# Substitutions in a minibinder against an actinomycete winged helix DNA-binding protein

Target sequence: MHDTSLEEVAKRLRYLILALQRQGNRELAELLAPLGLTTSQAEALEVIGDYGPLTTVQVGSLLVCESGSPSRLLKTLADKGLTIRSTPVDNRRATLHALTPAGKDTLQKVREVTGKFHALIASRQHAELSADDMHQITAVLAQFLTDEQLRGALDQRFPH

Starting binder, 92 residues: SEKEKEFWKDVNKLMLDVVEANKDALKKMTEDEVFNFLWFQYNEEKKEYLKDIWNNDEELKEELGLKTYDELLDYVLNSQTDYLEDLIKKYL

Backbone model:
Amino acid sequence: MHDTSLEEVAKRLRYLILALQRQGNRELAELLAPLGLTTSQAEALEVIGDYGPLTTVQVGSLLVCESGSPSRLLKTLADKGLTIRSTPVDNRRATLHALTPAGKDTLQKVREVTGKFHALIASRQHAELSADDMHQITAVLAQFLTDEQLRGALDQRFPH
Amino acid sequence: SEKEKEFWKDVNKLMLDVVEANKDALKKMTEDEVFNFLWFQYNEEKKEYLKDIWNNDEELKEELGLKTYDELLDYVLNSQTDYLEDLIKKYL
Repeated sequence: MHDTSLEEVAKRLRYLILALQRQGNRELAELLAPLGLTTSQAEALEVIGDYGPLTTVQVGSLLVCESGSPSRLLKTLADKGLTIRSTPVDNRRATLHALTPAGKDTLQKVREVTGKFHALIASRQHAELSADDMHQITAVLAQFLTDEQLRGALDQRFPH
Repeated sequence: SEKEKEFWKDVNKLMLDVVEANKDALKKMTEDEVFNFLWFQYNEEKKEYLKDIWNNDEELKEELGLKTYDELLDYVLNSQTDYLEDLIKKYL
């Protein structure tokens, strides 16, 4: 039995996560392409649908897949007619984002696509892991996440 | 108000300084690449300015009716996306 250093195991973990992210992102992007959406746009629709209306900063605090400009991402969704901004004409300094009827219809399609994606992920396990096993895996992986915004987003969107 | 006008002059200057500092590199980028590059650089430059305002300028916070730093950040982010897009069309 070989004694593998913690540093070497951490290196393997890092590359496993990167590979899984690359594979999953490519697959999800292909599934979303017929809807004309990027993965970040689909995530933002889901976040607004689940928690809206939300300010731009609130949307940004809940995004896991996008670290760029939440305001530009949201402007793009509004230009597509999927969200509406509540930017009052006079002296209001907050911008709230909510789904339009078209945004709600599109979100339903996004949820169908993501459901297929999650089913695909679940079908790959060779060891027939239980739901309890999967919860334990996620709990262990979450211990490595120290970024407060990402932890907060995951905790809010996936409560225990 | 004069205090709010001065605030926006300072915020806009931060954006203009970032554009000027990077103008030669920007000529080789697409419009979307320019936006994302400048936005990233702008976020790095603005962090200390906005936190300083939040921590030290009670008069401005009262004038704008802001209760949290996130409200200040949201106010700036929404305005500055359009401003940067206009700058890119004008200069690049």

The site on this winged helix protein comprised Thr55 to Val57, the stretch from Ser67 to Lys75, and a loop bearing Asn91, Arg93, Ala94 and Thr95. It offered positive charges, hydroxyls and exposed backbone, which the binder met mainly with helices 2 and 4. Nothing was assayed; all structures and effects on binding were computed.

Each step made substitutions in the binder, starting from the best design so far and being compared with it.

## Step 1: p.Trp39His/p.Tyr75Gln/p.Asn78Ser/p.Glu85Trp

On the target, Ser69 had met binder Trp39, Arg93 had met Tyr75, Thr56 and Thr95 had hydrogen-bonded to Asn78, and Arg72 and Lys75 had paired with Glu85. I read the prediction as a loss for binding. No reliable pose emerged, perhaps because so many anchors changed together.

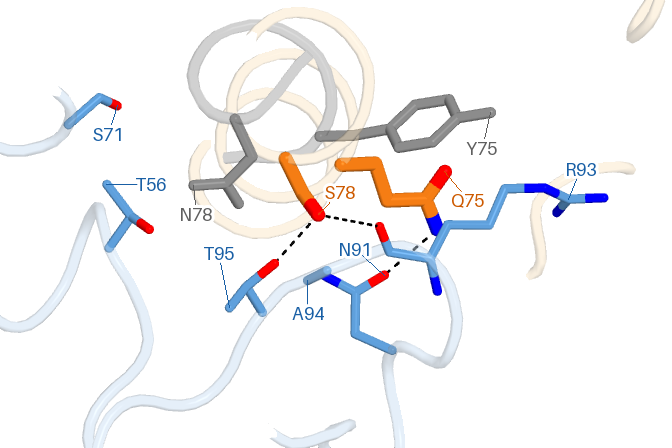
Binder p.Asn78Ser/p.Tyr75Gln, old side chains gray and new orange, with target residues including Thr56, Arg93 and Thr95 in blue. Throughout, dashed lines are the polar contacts of just the one model drawn; some don't hold up in repeat predictions, and the text doesn't count them.

## Step 2: p.Phe35Glu/p.Trp39Tyr/p.Thr81Glu

Phe35 and Thr81 had rested against target Arg72, while Trp39 and Thr81 hydrogen-bonded to target Ser69 and Ser71, respectively. The change seemed to hurt predicted binding. The binder's placement was uncertain, but added acids apparently could not replace the original packing.

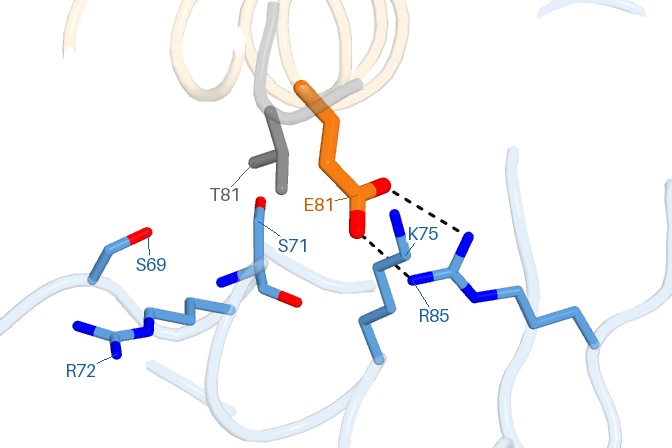
Binder p.Thr81Glu beside target Ser71, Arg72 and Lys75.

## Step 3: p.Asp24Glu/p.Asn43Ser/p.Thr68Glu

Asp24 (helix 1), Asn43 (helix 2) and Thr68 (a loop) had no steady target partners. Predicted binding was better than the starting design's, and all three substitutions were kept. The new residues also lacked partners, although binder Thr81 now packed against target Ser71 and Leu64 stopped packing against target Arg93. These shifts did not clearly explain the gain.

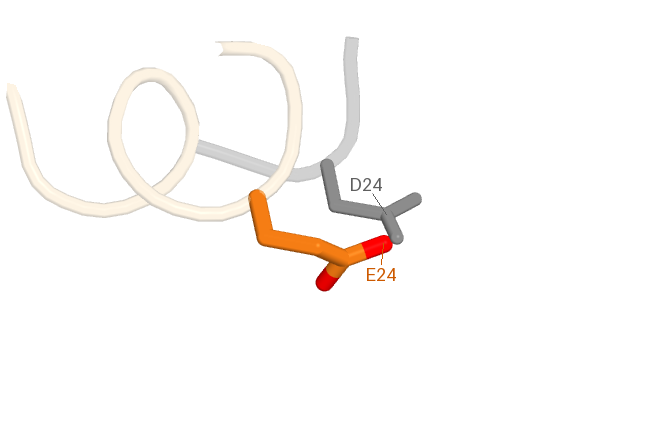
Binder p.Asp24Glu, with no target residue nearby.

## Step 4: p.Phe40Arg/p.Lys46Phe

Phe40 and Lys46, in helix 2, had made no lasting contact with the target. After substitution, the binder was predicted to bind about as before, and the pair was set aside. Neither new side chain engaged the target, consistent with that result.

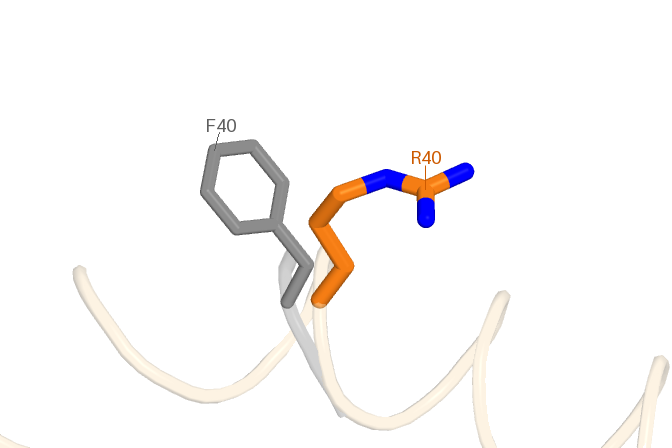
Binder p.Phe40Arg, with no target residue close enough to draw.

## Step 5: p.Phe35Gln/p.Glu71Lys/p.Leu77Val

Phe35 had lain against target Ser69 and Arg72, Glu71 had hydrogen-bonded to target Asn91, and Leu77's backbone to target Ser71. As modelled, this was a large loss for binding, with no dependable pose. Removing the ring and adding positive charge near a basic surface may both have contributed.

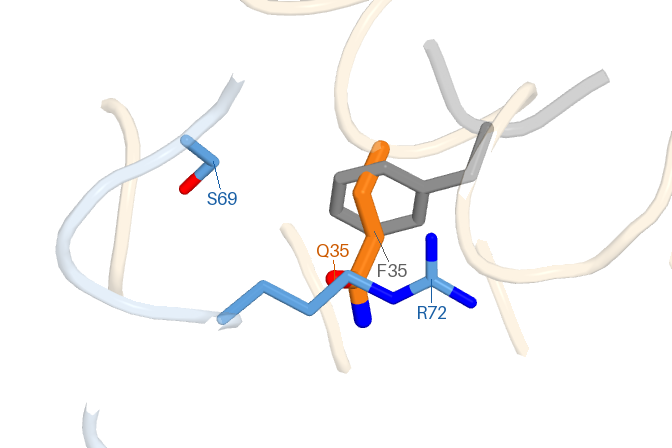
Binder p.Phe35Gln, laid onto the earlier pose, with target Ser69 and Arg72.

## Step 6: p.Glu4Met/p.Phe35Tyr/p.Asn78His

Glu4, in helix 1, had formed a salt bridge with target Arg93; Phe35 had touched target Ser69 and Arg72, and Asn78 target Thr56 and Thr95. The change seemed to hurt badly in the prediction. The geometry was unresolved; lost charge pairing or crowding by histidine were possible causes.

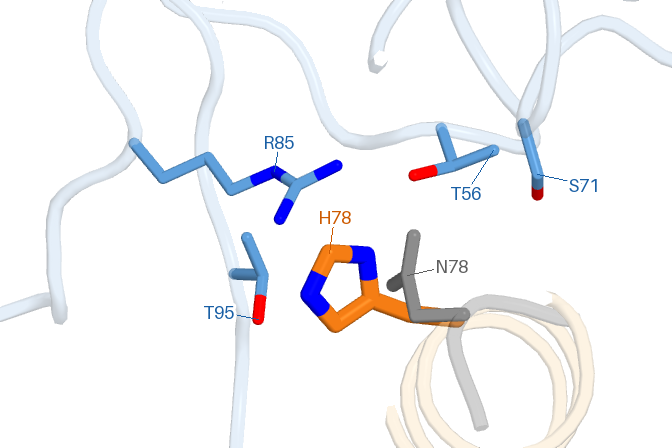
Binder p.Asn78His near target Thr56, Ser71 and Thr95.

## Step 7: p.Val34Ile/p.Phe40Arg/p.Asn55Asp/p.Ser79Glu

Val34, Phe40 and Asn55 in helix 2, and Ser79 in helix 4, had lacked stable target contacts. Computed binding was better than that of the best design so far, and all four substitutions were carried forward.

None contacted the target steadily. Binder Leu77 settled against target Thr56, Val57 and Pro70, while Asp70 and Leu73 left target Val57 and Thr81 lost its hydrogen bond to target Ser71. Helix 4 may have reseated, but no single substitution could be credited.

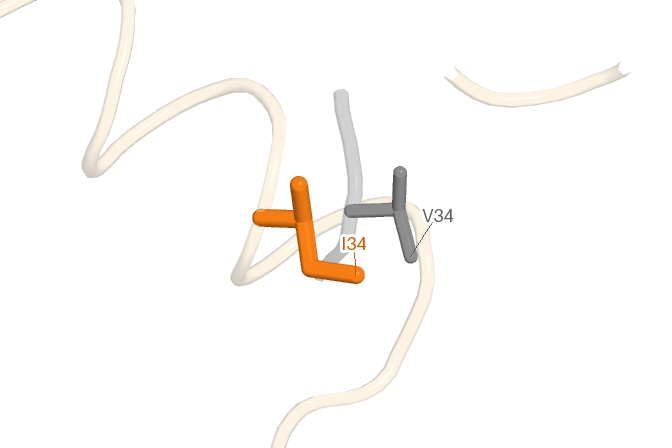
Binder p.Val34Ile, with no target residue in range.

## Step 8: p.Asp32Gln/p.Glu63Ser/p.Leu64Val

Asp32 had formed a salt bridge with target Arg72. In helix 3, Glu63 had grazed target Arg93, which Leu64 held by packing and a backbone hydrogen bond. Afterwards, the binder was expected to bind much more loosely. It could not be placed confidently, plausibly because its grip on both arginines was disturbed.

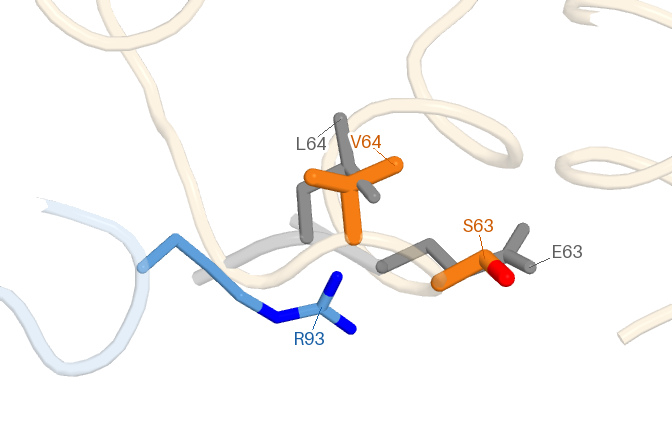
Binder p.Leu64Val/p.Glu63Ser with target Arg93.

## Step 9: p.Leu14Phe/p.Lys46Phe

Leu14 in helix 1 and Lys46 in helix 2 had no persistent target partners. The prediction was a large gain for binding, and both substitutions were kept.

Neither phenylalanine engaged the target. However, binder Glu31 gained packing and a salt bridge with target Arg72, and Trp39 a hydrogen bond to target Gly68's backbone. Phe35 lost packing with target Ser69, and Leu77 with target Thr56 and Val57. The rings may have improved the binder's own packing and so positioned helix 2. Phe46 had been part of a neutral pair in step 4, which pointed toward Phe14, but the backgrounds differed and neither was tried alone.

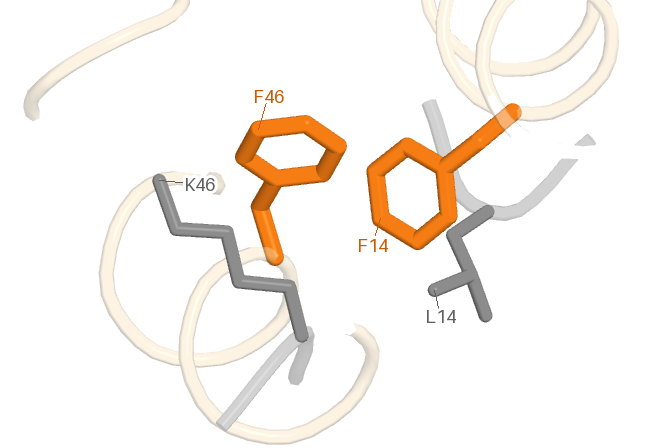
Binder p.Leu14Phe/p.Lys46Phe, with no target residue nearby.

## Step 10: p.Leu73Pro/p.Leu77Arg/p.Asn78Ser

Leu73 had touched target Val57, Leu77's backbone had bonded to target Ser71, and Asn78 to target Thr56 and Thr95. The change seemed to hurt modelled binding severely, leaving no trustworthy pose. Proline, lacking a backbone amide hydrogen, may have disrupted helix 4, and serine may have been too short to reach both threonines.

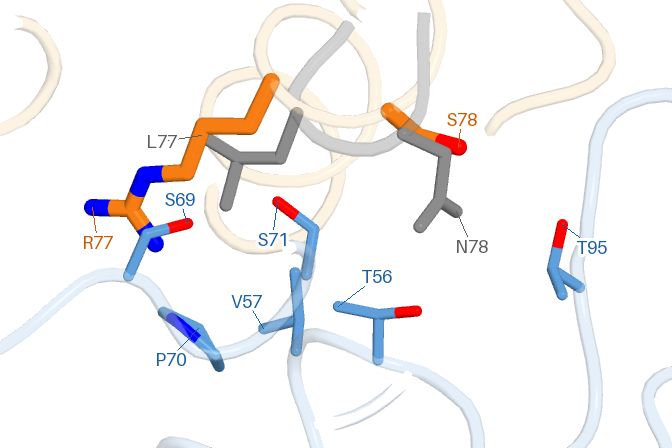
Binder p.Asn78Ser/p.Leu77Arg, laid onto the earlier pose, with target Thr56, Ser71 and Thr95.

## Step 11: p.Phe35Asp/p.Tyr75Trp/p.Asn78Leu/p.Glu85Lys

Phe35 and Tyr75 had leaned on target Arg72 and Arg93, respectively; Asn78 had bridged the target threonines, and Glu85 target Arg72 and Lys75. Predicted binding was far worse than that of the best design so far. No clear pose formed; probably lysine faced like charges, and leucine could not replace the amide's hydrogen bonds.

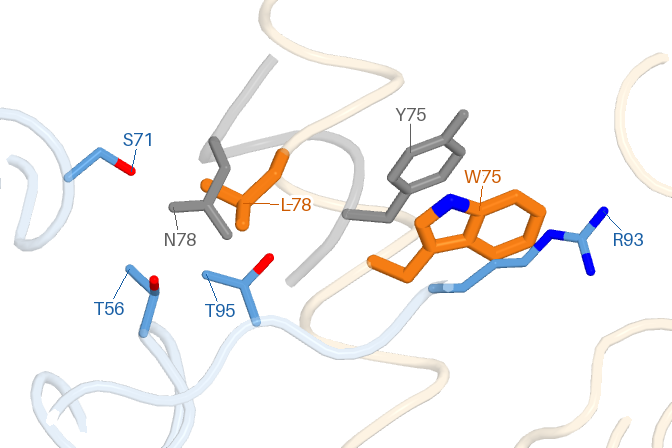
Binder p.Asn78Leu/p.Tyr75Trp with target Thr56, Arg93 and Thr95.

## Step 12: p.Glu4Gln/p.Phe35Met/p.Thr81Ile

Glu4 had paired with target Arg93, Phe35 and Thr81 had flanked target Arg72, and Thr81 had hydrogen-bonded to target Ser71. After these substitutions, the binder was predicted to bind more loosely.

Met35 and Ile81 maintained packing, but Gln4 only brushed target Arg93. Hydrogen bonds to target Ser71 disappeared, as did Asn78's to target Thr95. These polar losses apparently outweighed new contacts of binder Asn36 with target Gly68 and Ser69, and Leu66 with target Arg93.

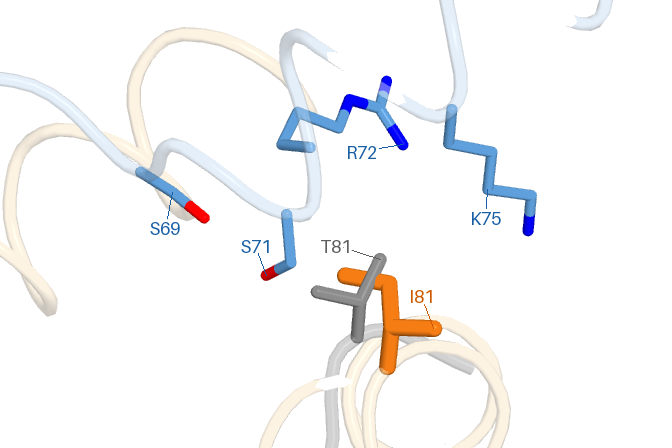
Binder p.Thr81Ile beside target Ser71 and Arg72.

## Step 13: p.Glu4Phe/p.Phe35Tyr/p.Asn56Lys/p.Asn78Asp

Glu4 and Phe35 had engaged the target arginines and Asn78 the target threonines; Asn56 had no steady partner. I took the computed result as a large loss for binding. Without a credible pose the cause remained uncertain, though phenylalanine could not form Glu4's salt bridge and aspartate lacked asparagine's hydrogen-bond donor.

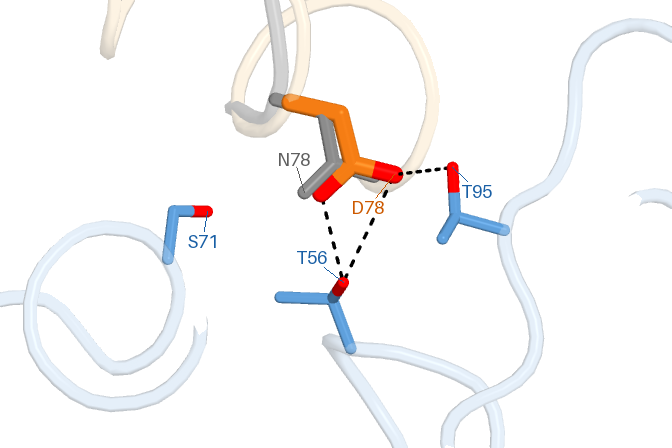
Binder p.Asn78Asp with target Thr56, Ser71 and Thr95.

## Step 14: p.Glu63Gln/p.Asp74Met/p.Asn78Gln

Asp74 had hydrogen-bonded to the backbone of target Thr56, Val57 and Thr95, beside Asn78's bonds to the same threonines; Glu63 had skimmed target Arg93. The change seemed to hurt greatly in the model, and the placement became unreliable. Methionine's lack of a carboxylate and glutamine's extra length may have dismantled this network.

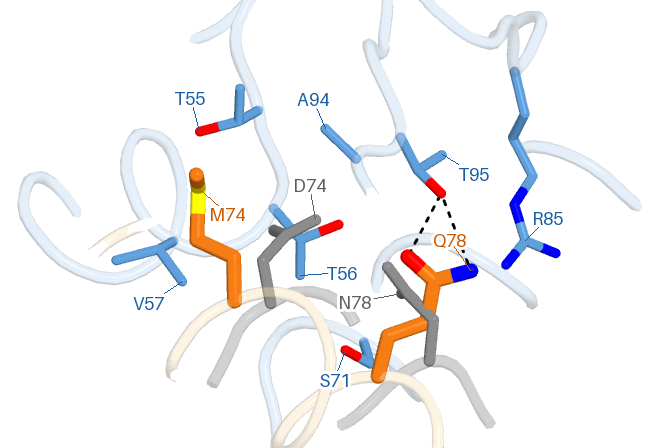
Binder p.Asp74Met/p.Asn78Gln with target Thr56, Val57 and Thr95.

## Step 15: p.Tyr75Leu/p.Leu77Phe

Tyr75 had lain against target Arg93, and Leu77's backbone had bonded to target Ser71. Modelled binding was worse than that of the best design so far.

Both contacts survived, and binder Glu71 gained a hydrogen bond to target Asn91. Leu66 replaced Leu64 in packing against target Arg93, while Leu73 left target Val57. Leucine may have covered the arginine less well than a ring, or Phe77 may have displaced its neighbours.

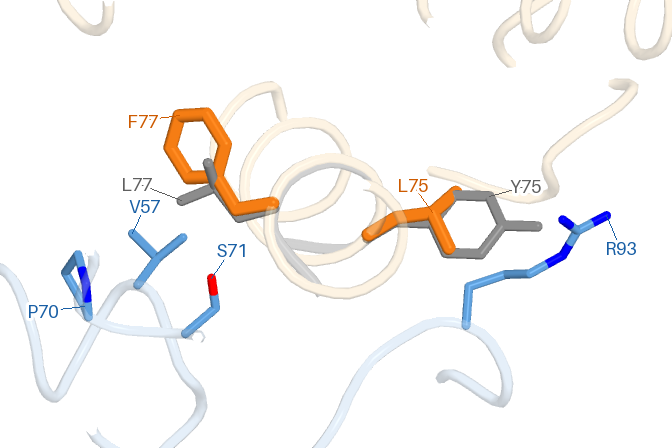
Binder p.Leu77Phe/p.Tyr75Leu with target Val57, Pro70, Ser71 and Arg93.

## Step 16: p.Leu66Phe/p.Asp74Glu

Loop residue Leu66 had lightly touched target Asn91 and Arg93, while Asp74 held the target backbone at Thr56, Val57 and Thr95. Afterwards, the binder was expected to bind far more loosely.

Glu74 kept its bonds to target Thr56 and Val57 and reached target Thr55 and Ala94, but lost Thr95. Phe66 packed against target Arg93, which Leu64 released, and Trp39 lost its bond to target Gly68. The larger side chains probably pushed the interface out of register.

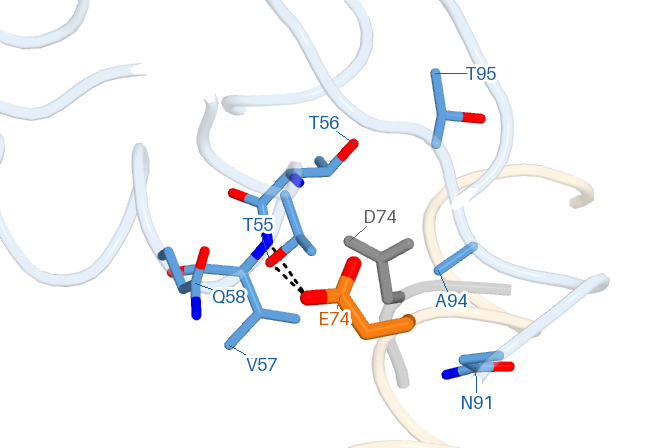
Binder p.Asp74Glu with target Thr55, Thr56, Val57, Ala94 and Thr95.

## Step 17: p.Trp39Gln/p.Leu66Thr/p.Asp70Val

Trp39 had bonded to the backbone of target Ser67 and Gly68 and covered target Gly68 to Pro70. Leu66 had grazed target Asn91 and Arg93, and Asp70 had touched target Val57. The prediction was a large loss for binding, with no settled pose. Losing the broad indole ring was a plausible cause, though not an isolated one.

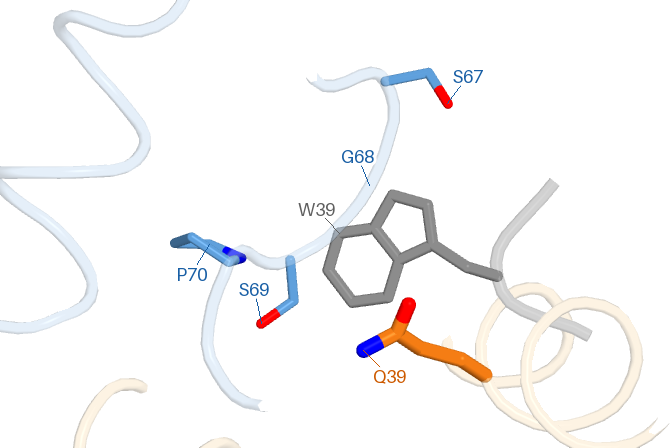
Binder p.Trp39Gln with target Ser67, Gly68, Ser69 and Pro70.

## The resulting design and the target's preferences

The best design overall came from step 9: SEKEKEFWKDVNKFMLDVVEANKEALKKMTEDEIFNFLWRQYSEEFKEYLKDIWDNDEELKEELGLKEYDELLDYVLNEQTDYLEDLIKKYL

It carried p.Leu14Phe/p.Asp24Glu/p.Val34Ile/p.Phe40Arg/p.Asn43Ser/p.Lys46Phe/p.Asn55Asp/p.Thr68Glu/p.Ser79Glu and was predicted to bind far better than the start, through a confidently modelled interface.

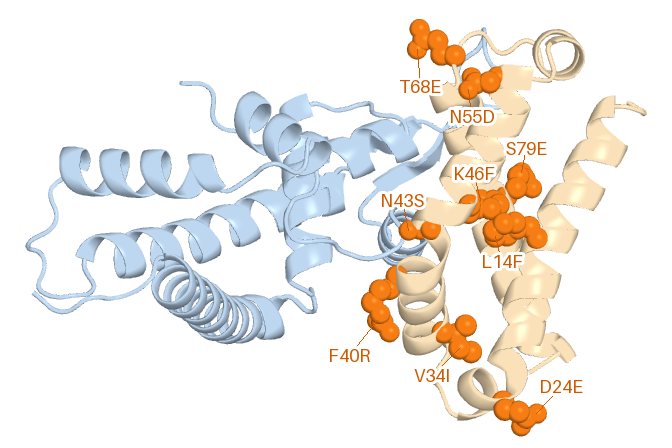
The whole final complex, target pale blue and binder pale orange, with side chains differing from the start as orange spheres.

The predictions favored acidic binder residues opposite the target's positive charges: Glu4 at Arg93, Glu31, Asp32 and Glu85 at Arg72, and Asp82 and Glu85 at Lys75. They favored aromatic rings too, with Phe35 and Tyr75 against the target arginines and Trp39 across target Ser67 to Pro70, supported by Leu64 at target Arg93 and Leu73 at target Val57. Short polar side chains suited the rest: Asp74 and Asn78 at target Thr56 and Thr95, and Thr81 at target Ser71.

Substitutions always came in groups, so these individual preferences remained inferences. Still, every set that altered a contacting residue fared worse, and every gain came from positions without steady target contact. The predictions thus favored refining the supporting scaffold, and disfavored removing interface acids or rings, resizing Asp74 or Asn78, and putting proline or positive charge on the binding face of helix 4.